The target is a carboxypeptidase-like regulatory domain-containing protein from Bacteroidaceae.

Target sequence: MVVAANESSSPHADAIESILQQKTINGKVLDATGEPIIGANVLVKGTTNGTITDIDGKFTLNVPTECVLQISYIGFNTQEIKVTS

Starting nanobody, numbered sequentially along the chain: QVQLQESGGGLVQAGGSLRLSCAASGRSLSGFVVGWFRQAPGKEREFVAAIVWSGGNTYDADSVKGRFAISRDNAKNTVYLQMNSLKPEDTAVYYCAAVEYGKQFNDAEQYDYWGQGTQVTVSS

The predicted pose of the binder on its target:
Amino acid sequence: MVVAANESSSPHADAIESILQQKTINGKVLDATGEPIIGANVLVKGTTNGTITDIDGKFTLNVPTECVLQISYIGFNTQEIKVTS
Amino acid sequence: QVQLQESGGGLVQAGGSLRLSCAASGRSLSGFVVGWFRQAPGKEREFVAAIVWSGGNTYDADSVKGRFAISRDNAKNTVYLQMNSLKPEDTAVYYCAAVEYGKQFNDAEQYDYWGQGTQVTVSS
């Protein structure tokens, strides 16, 4: 299971969001052959802030700037990805 | 199109239990997350619990963890919220909602389909 993620932030609220330590991340979950994994669970560890990957394997979450994402899907080992500022 | 209808609300004494039902019609809930939210007077809607229909994964807000349980009956196309050890603070209108994959499931503003709500009143 391969996870590719990058962050994006609102240009209109950069200074405020930096103070609040929140950001929007976008990512994609792929299998070993590069095909999207639909229905994978993406969760901020220890919270109920999460999403399920769509038909293209994509997800979008608004997360704390420092957190751990847990990505899981049946038949794959759960991956943890550290998100840093 | 997904149509959602809640039932099972009512008046109950503190410490009591209720089970809410959310019956879906129009189409299968495959590919959806179904959530329960609640709204007390003067407050914003608060996330209570969610279930991923196809996988059955569940998520509970800290305020209800250990007391509420979300579940589903695939054959009846229905989601349940079992509410135990009820407190006066649980008094609210409870809403069932559904959202397709790709959305943040604890964020009420991202849900596309909503029921009409059912009142739960917990008396002391």

All structures and outcomes here are computed predictions, not measurements, and real binding may differ.

## Variant 1: D107L

D107L replaces binder Asp107, a CDR3 residue with no consistent target contact. When introduced into this binder, the mutation has essentially no effect on predicted binding. Leu107 also stays clear of the target, which probably explains why losing the charge matters so little. The starting design remains the reference, the best design so far and the basis for the next variant.

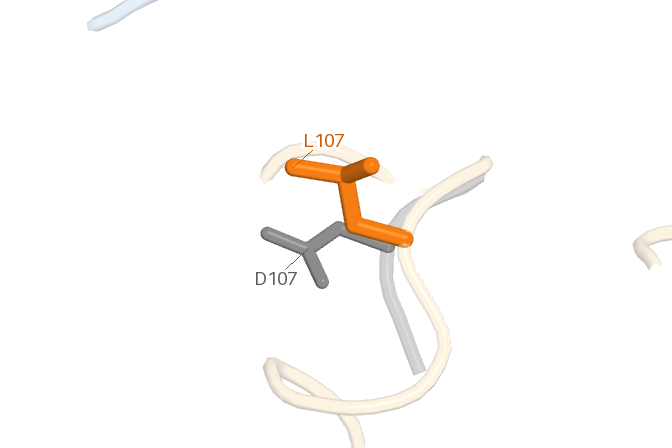
D107L, with the old side chain gray and the new one orange; target residues, blue in close-ups, are too distant to appear here. Only one of the repeated predictions is pictured each time, with dashes for its possible hydrogen bonds; the discussion ignores those that don't recur across predictions.

## Variant 2: N57L and Q104V

N57L changes a CDR2 asparagine that grazes target Asn41. Q104V removes a CDR3 glutamine that hydrogen-bonds to target Asn49 and the Asn62 backbone and rests against Leu61. The predicted binding outlook is strongly negative, and the pair is dropped. The model cannot place the binder with confidence. Valine lacks glutamine's reach and hydrogen-bonding amide, a plausible cause, although N57L may contribute.

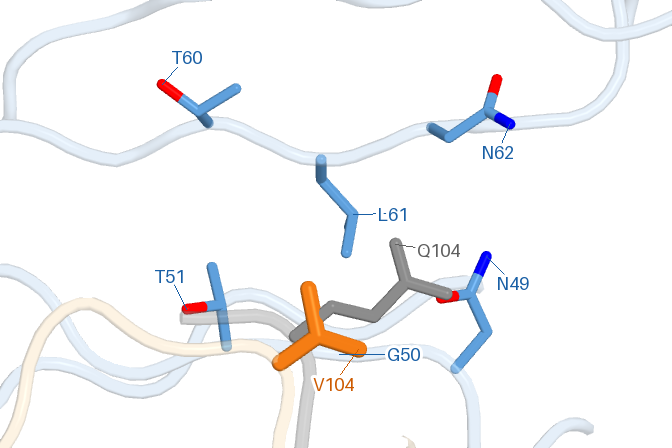
Q104V beside target Asn49, Leu61 and Asn62.

## Variant 3: G102D

G102D adds an acidic side chain at CDR3 Gly102, whose backbone hydrogen-bonds to that of Ile52 in a target strand. The model estimates that binding is greatly diminished, so glycine stays. No reliable complex emerges. Backbone pairing brings the chains close together and may require glycine's small size or conformational freedom.

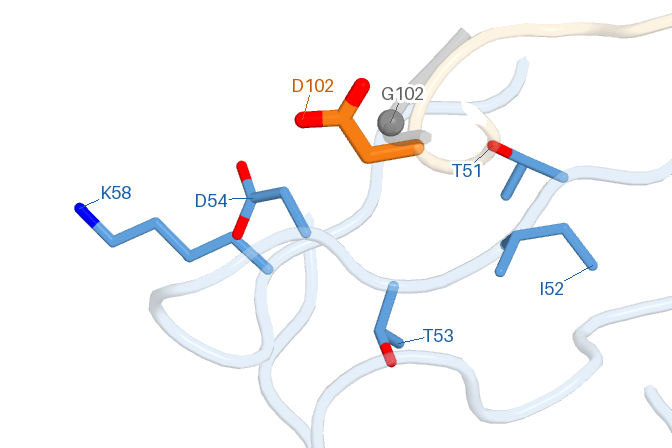
G102D overlaid on the reference pose, near target Thr51, Ile52 and Asp54.

## Variant 4: G31Q and N106D

G31Q alters a CDR1 glycine with no lasting target contact. N106D alters a CDR3 asparagine that lies against target loop residues Thr48 and Asn49 and hydrogen-bonds to the Thr48 backbone. The predicted call is better binding, and this variant becomes the reference.

Binder Gln31 now reaches target Ile38, while binder Asp106 stays against target Thr48 and hydrogen-bonds to it and to the Asn49 backbone. A carboxylate is well suited to accepting bonds from hydroxyl and backbone NH groups, but the gain could come from either mutation.

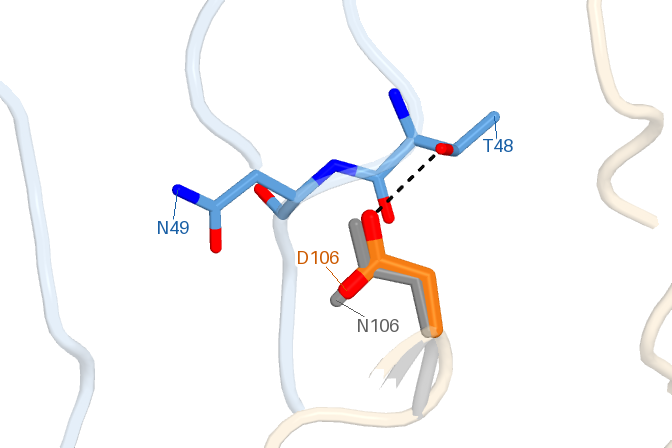
N106D beside target Thr48 and Asn49.

## Variant 5: G102L

G102L puts leucine in place of binder Gly102, whose backbone now bonds to target Thr51 as well as Ile52. In the prediction, it appears to compromise binding severely and is discarded. The binder's placement becomes uncertain. Since an acidic and a hydrophobic side chain fare alike, the likely problem is having a side chain here at all.

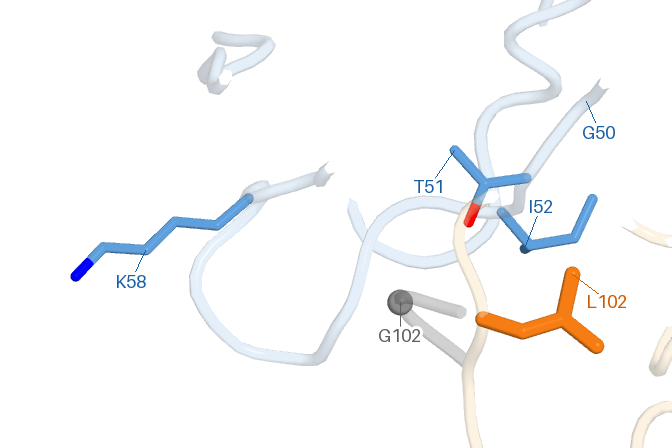
G102L overlaid on the reference pose, near target Gly50, Thr51 and Ile52.

## Variant 6: F105I

F105I replaces CDR3 Phe105, which lies over target Gly50 and Thr51 and forms a backbone-to-backbone hydrogen bond with Gly50. In this binder, the mutation is expected to impair binding greatly, and the reference stands. No dependable binding geometry is found. The target glycine probably leaves a flat patch of strand that a ring covers better than a β-branched side chain does.

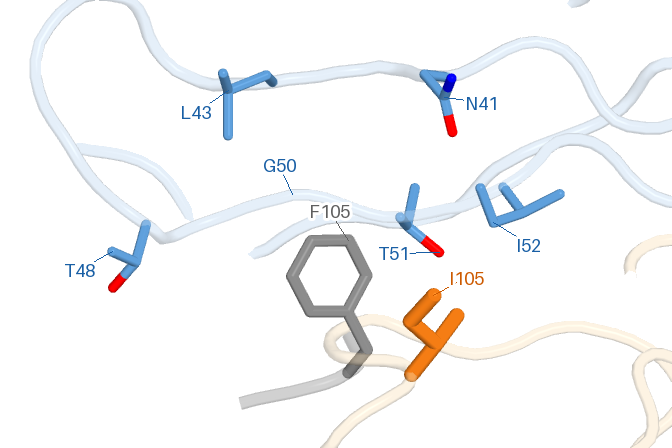
F105I among target Leu43, Gly50, Thr51 and Ile52.

## Variant 7: F105Y and D106L

F105Y adds a hydroxyl to the binder ring covering target Gly50 and Thr51, and D106L removes the carboxylate bonded to target Thr48 and Asn49. The computed outlook for binding is very poor, and neither is kept. The model settles on no clear arrangement. Leucine's side chain cannot make the loop hydrogen bonds and the hydroxyl may crowd the strand, but these effects cannot be separated.

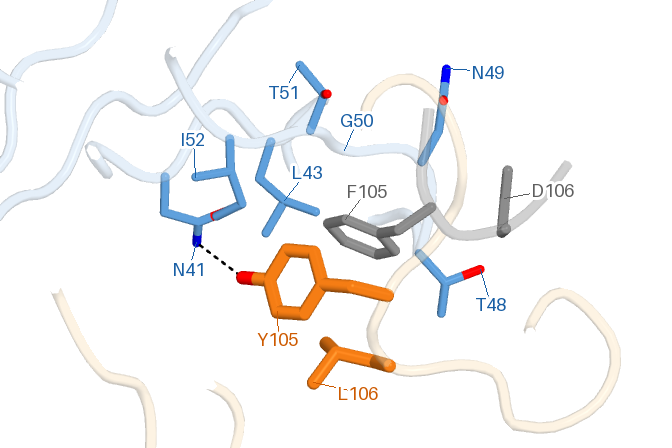
F105Y and D106L with target Thr48, Asn49, Gly50 and Thr51.

## Variant 8: Y59L and F105W

Y59L replaces a CDR2 tyrosine that hydrogen-bonds to target Asn41 and leans on Leu43. F105W enlarges the binder ring over target Gly50 and Thr51. The model estimates a large loss of binding, and the pair is set aside. The complex is too uncertain for contacts to be assigned. A lost hydrogen bond, excess bulk or both could be responsible.

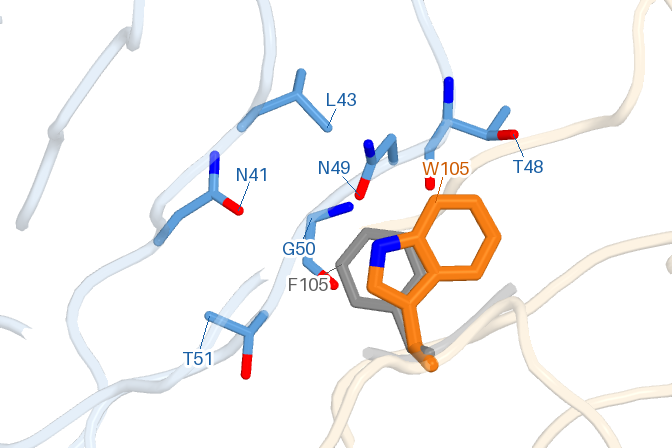
F105W overlaid on the reference pose, near target Asn41, Leu43 and Gly50.

## Variant 9: S30N

S30N exchanges one small polar residue for another at a CDR1 position with no regular target contact. The model's call is improved binding, and the mutation joins G31Q and N106D in the reference. Binder Asn30 makes no persistent contact either, so the contacts do not explain the gain.

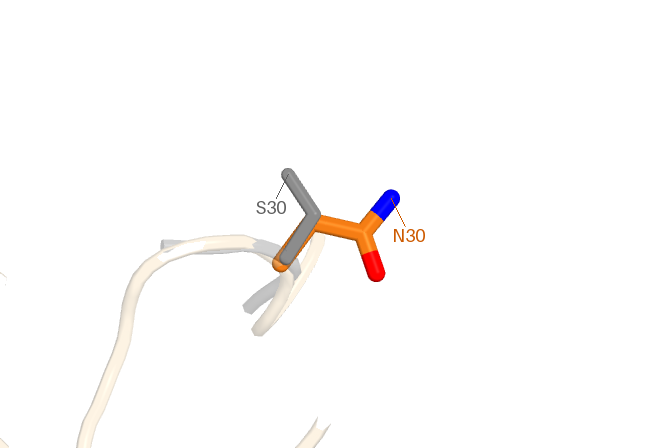
S30N, with no target residue near enough to draw.

## Variant 10: Y101L and D106N

Y101L replaces CDR3 Tyr101, which spreads across target Ile38, Gly39, Ile52, Thr53 and Asp54. D106N returns the binder aspartate bonded to target Thr48 and Asn49 to asparagine. As modelled, the pair appears to weaken binding sharply and is not retained. The binder has no well-defined position. Because the starting design forms a modelled complex with Asn106, losing the broad tyrosine ring is the likelier cause, though this variant does not isolate it.

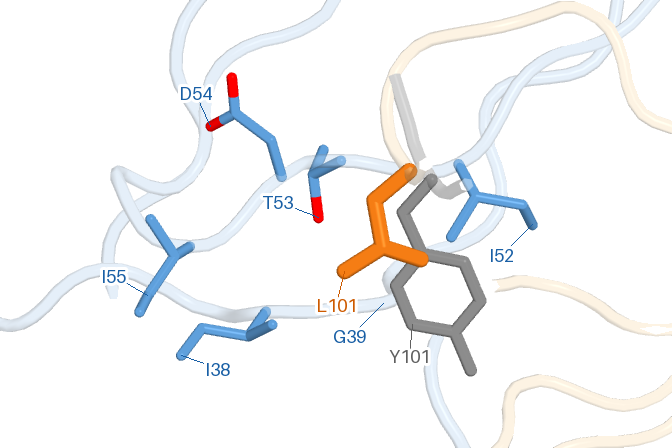
Y101L facing target Ile38, Gly39, Ile52 and Asp54.

## Variant 11: Q31H and Q104V

Q31H changes the binder glutamine touching target Ile38, and Q104V shortens the one engaging target Asn49, Leu61 and Asn62. Introduced together, they are predicted to impair binding heavily, so both glutamines stay.

The binder shifts: its His31 meets target Ile55, its Val104 keeps only target Leu61, and its Tyr101 loses target Thr53. Both variants containing Q104V fare badly, which suggests that the glutamine's hydrogen bonds matter, but each carries a second mutation.

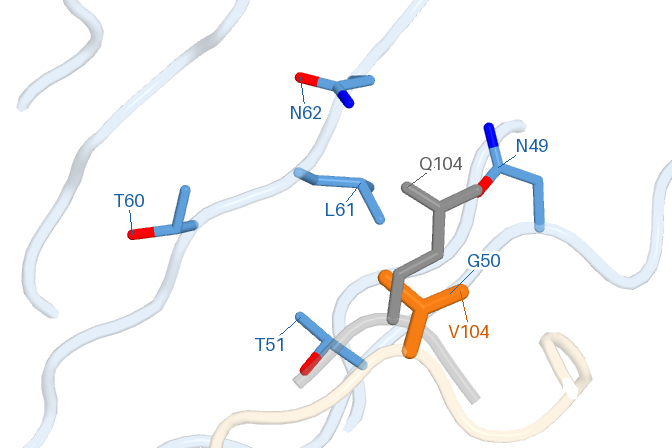
Q104V with target Asn49, Thr60, Leu61 and Asn62.

## Variant 12: F32Y and G55Q

F32Y in CDR1 and G55Q in CDR2 both change residues that lack a stable target contact. The predicted binding outlook is positive, and both enter the reference. Binder Tyr32 remains off the interface, whereas binder Gln55 hydrogen-bonds to target Asn41 and the Gly39 backbone. Its long amide side chain reaches polar strand groups that glycine leaves alone. This is a plausible source of the gain, although an indirect effect of F32Y is not excluded.

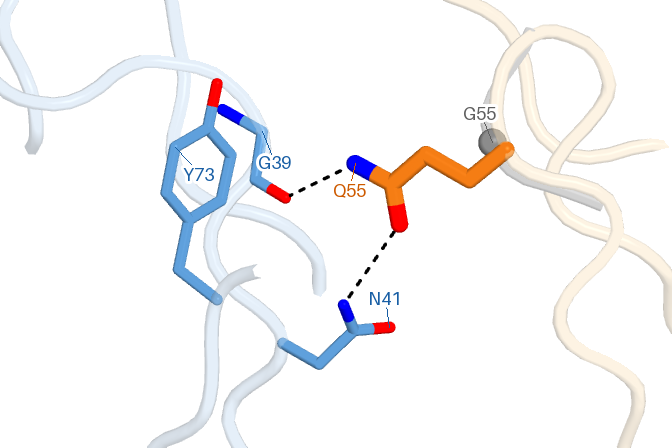
G55Q near target Gly39, Asn41 and Tyr73.

## Variant 13: V34I and D107L

V34I in CDR1 and D107L in CDR3 alter residues that do not consistently meet the target. The model estimates that binding is about unchanged, and the reference is kept. Neither new side chain engages the target, so the extra hydrophobic surface presumably finds no partner there.

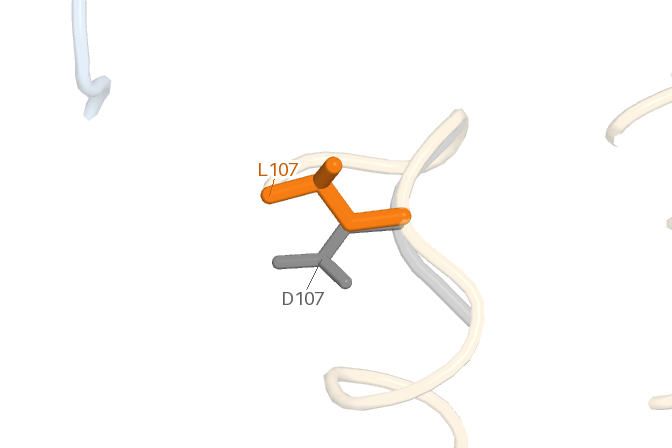
D107L, with no target residue within drawing distance.

## Variant 14: D107L

D107L is now made alone on the current reference, where binder Asp107 still has no sustained target contact. The predicted call is no appreciable difference in binding, and aspartate stays. Leu107 brushes target Asn62, apparently too lightly to matter.

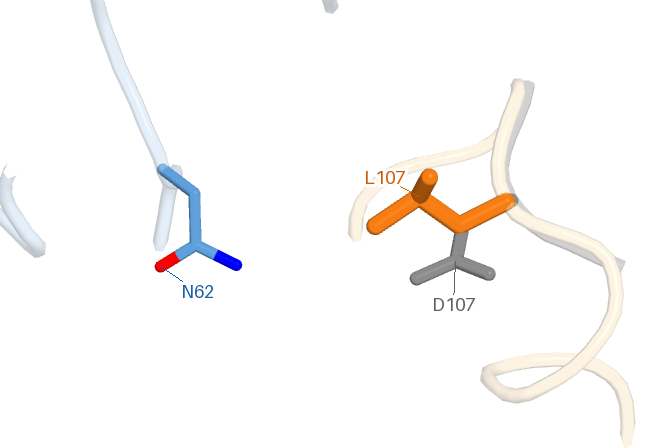
D107L near target Asn62.

## Variant 15: F105W and D106G

F105W enlarges binder Phe105, now lying across target Gly50, Thr51 and Ile52. D106G removes the binder side chain bonded to target Thr48 and Asn49. By the computation, the pair appears to compromise binding badly and is dropped.

Binder Trp105 preserves the old contacts, extends to target Asn41, Leu43 and Thr48, and hydrogen-bonds to Asn41, but binder Gly106 only skims Thr48. Elsewhere, binder Val33, Gln55 and Tyr59 gain packing against target Ile52, Tyr73 and Asn41, respectively. Binder Gln31, Gln55 and Tyr59 lose their respective contacts with target Ile38, the Gly39 backbone and Leu43. The added packing seemingly cannot offset the lost interactions, and either mutation may be responsible.

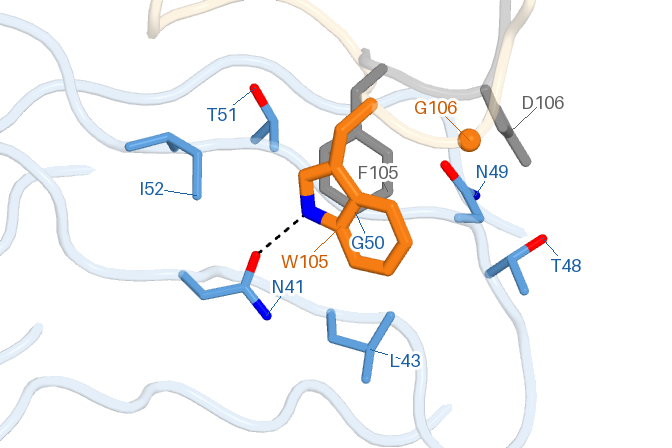
F105W and D106G among target Asn41, Leu43, Thr48 and Gly50.

## Variant 16: F105M

F105M substitutes a flexible chain for the binder ring on target Gly50, Thr51 and Ile52. When introduced alone, it greatly impairs predicted binding, and phenylalanine is retained. Met105 keeps the same partners and the backbone bond, while binder Tyr101 loses target Asp54. These small changes hardly explain so large a drop. As with isoleucine, hydrophobicity may be no substitute for the flat, rigid shape of a phenyl ring.

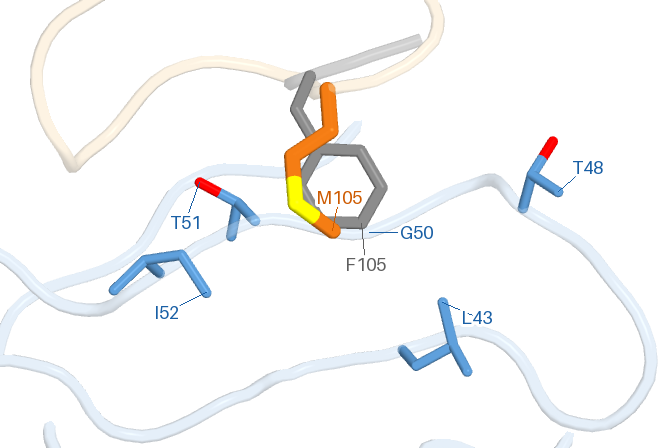
F105M over target Gly50, Thr51 and Ile52.

## Variant 17: K103R and D112A

K103R changes CDR3 Lys103, which bonds to target Thr51 through its backbone, and D112A changes a CDR3 residue with no regular target contact. The expected binding outlook is neutral, and neither is adopted. Binder Arg103 makes the same bond and Ala112 stays uninvolved. The backbone interaction is probably indifferent to an exchange between long basic side chains.

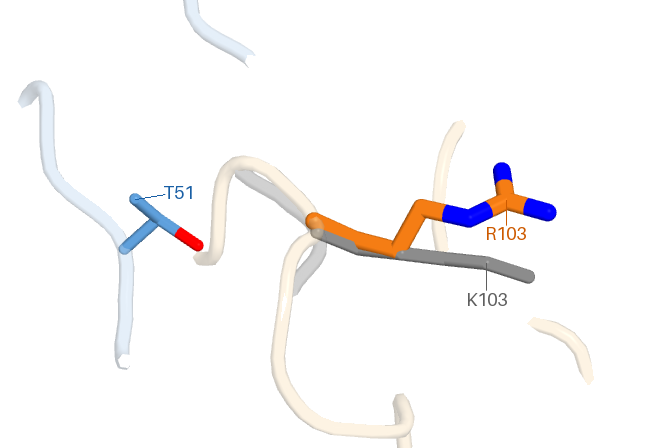
K103R beside target Thr51.

## Variant 18: Y101R

Y101R places arginine where binder Tyr101 covers target Ile38, Gly39 and Ile52 through Asp54. The model estimates much weaker binding, and tyrosine stays. No trustworthy complex results, despite the possibility of a salt bridge to target Asp54. Together with the variant carrying Y101L, this suggests that the patch favors a broad aromatic face over a charged or smaller aliphatic side chain.

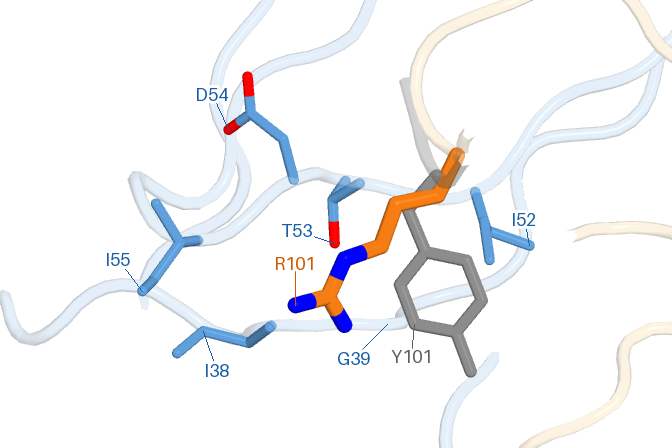
Y101R facing target Ile38, Ile52 and Asp54.

## Variant 19: K103Y and Q104S

K103Y puts a ring on the binder residue whose backbone bonds to target Thr51. Q104S shortens the binder glutamine that bonds to target Asn49 and rests on Leu61. In the prediction, binding appears to suffer greatly, and the reference is unchanged. The binder's orientation is unresolved. Serine is polar but, like valine, may be too short to span these partners; the new tyrosine could also interfere.

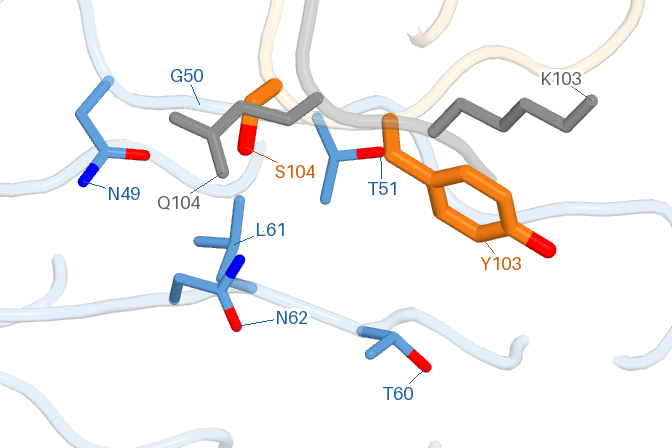
K103Y and Q104S overlaid on the reference pose, near target Asn49, Thr51 and Leu61.

## Final design

The best design overall is variant 12, which carries S30N, G31Q, F32Y, G55Q and N106D. It is predicted to bind far better than the starting nanobody, and its interface is modelled with confidence.

Final sequence: QVQLQESGGGLVQAGGSLRLSCAASGRSLNQYVVGWFRQAPGKEREFVAAIVWSQGNTYDADSVKGRFAISRDNAKNTVYLQMNSLKPEDTAVYYCAAVEYGKQFDDAEQYDYWGQGTQVTVSS

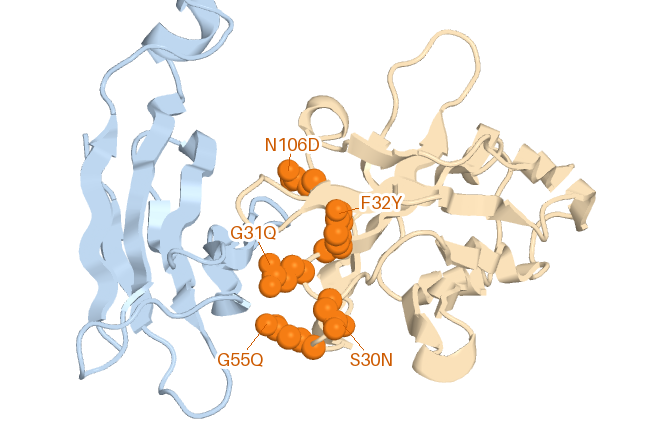
The final complex, with the target pale blue, the binder pale orange and side chains that differ from the start as orange spheres.

## What the predictions favor

The predictions favor a CDR3 that pairs with the target strand from Gly50 to Ile52, using the backbones of binder Gly102, Lys103 and Phe105. Glycine is preferred at binder position 102, and the aromatic rings of Tyr101 and Phe105 supply broad packing. Binder position 104 appears to need a long amide that reaches target Asn49 and Leu61, and position 106 a short hydrogen-bonding side chain such as aspartate for the target's Thr48–Asn49 loop. Both of these inferences rest on paired mutations.

Around this core, binder Phe47 meets target Thr48, binder Val52 meets target Ile52, and binder Tyr59 engages target Asn41 and Leu43. Glutamines at binder positions 31 and 55 add contacts with target Ile38, Gly39 and Asn41, and each accompanies a predicted gain. Binder Asn30 is also favored, for no evident reason.

The predictions argue against adding a side chain at binder position 102, removing the ring at 101 or replacing Phe105, and less directly against shortening Gln104 or stripping the polar group from 106. Leucine at 107 offers no predicted benefit, and extra packing is unlikely to help when it costs established hydrogen bonds.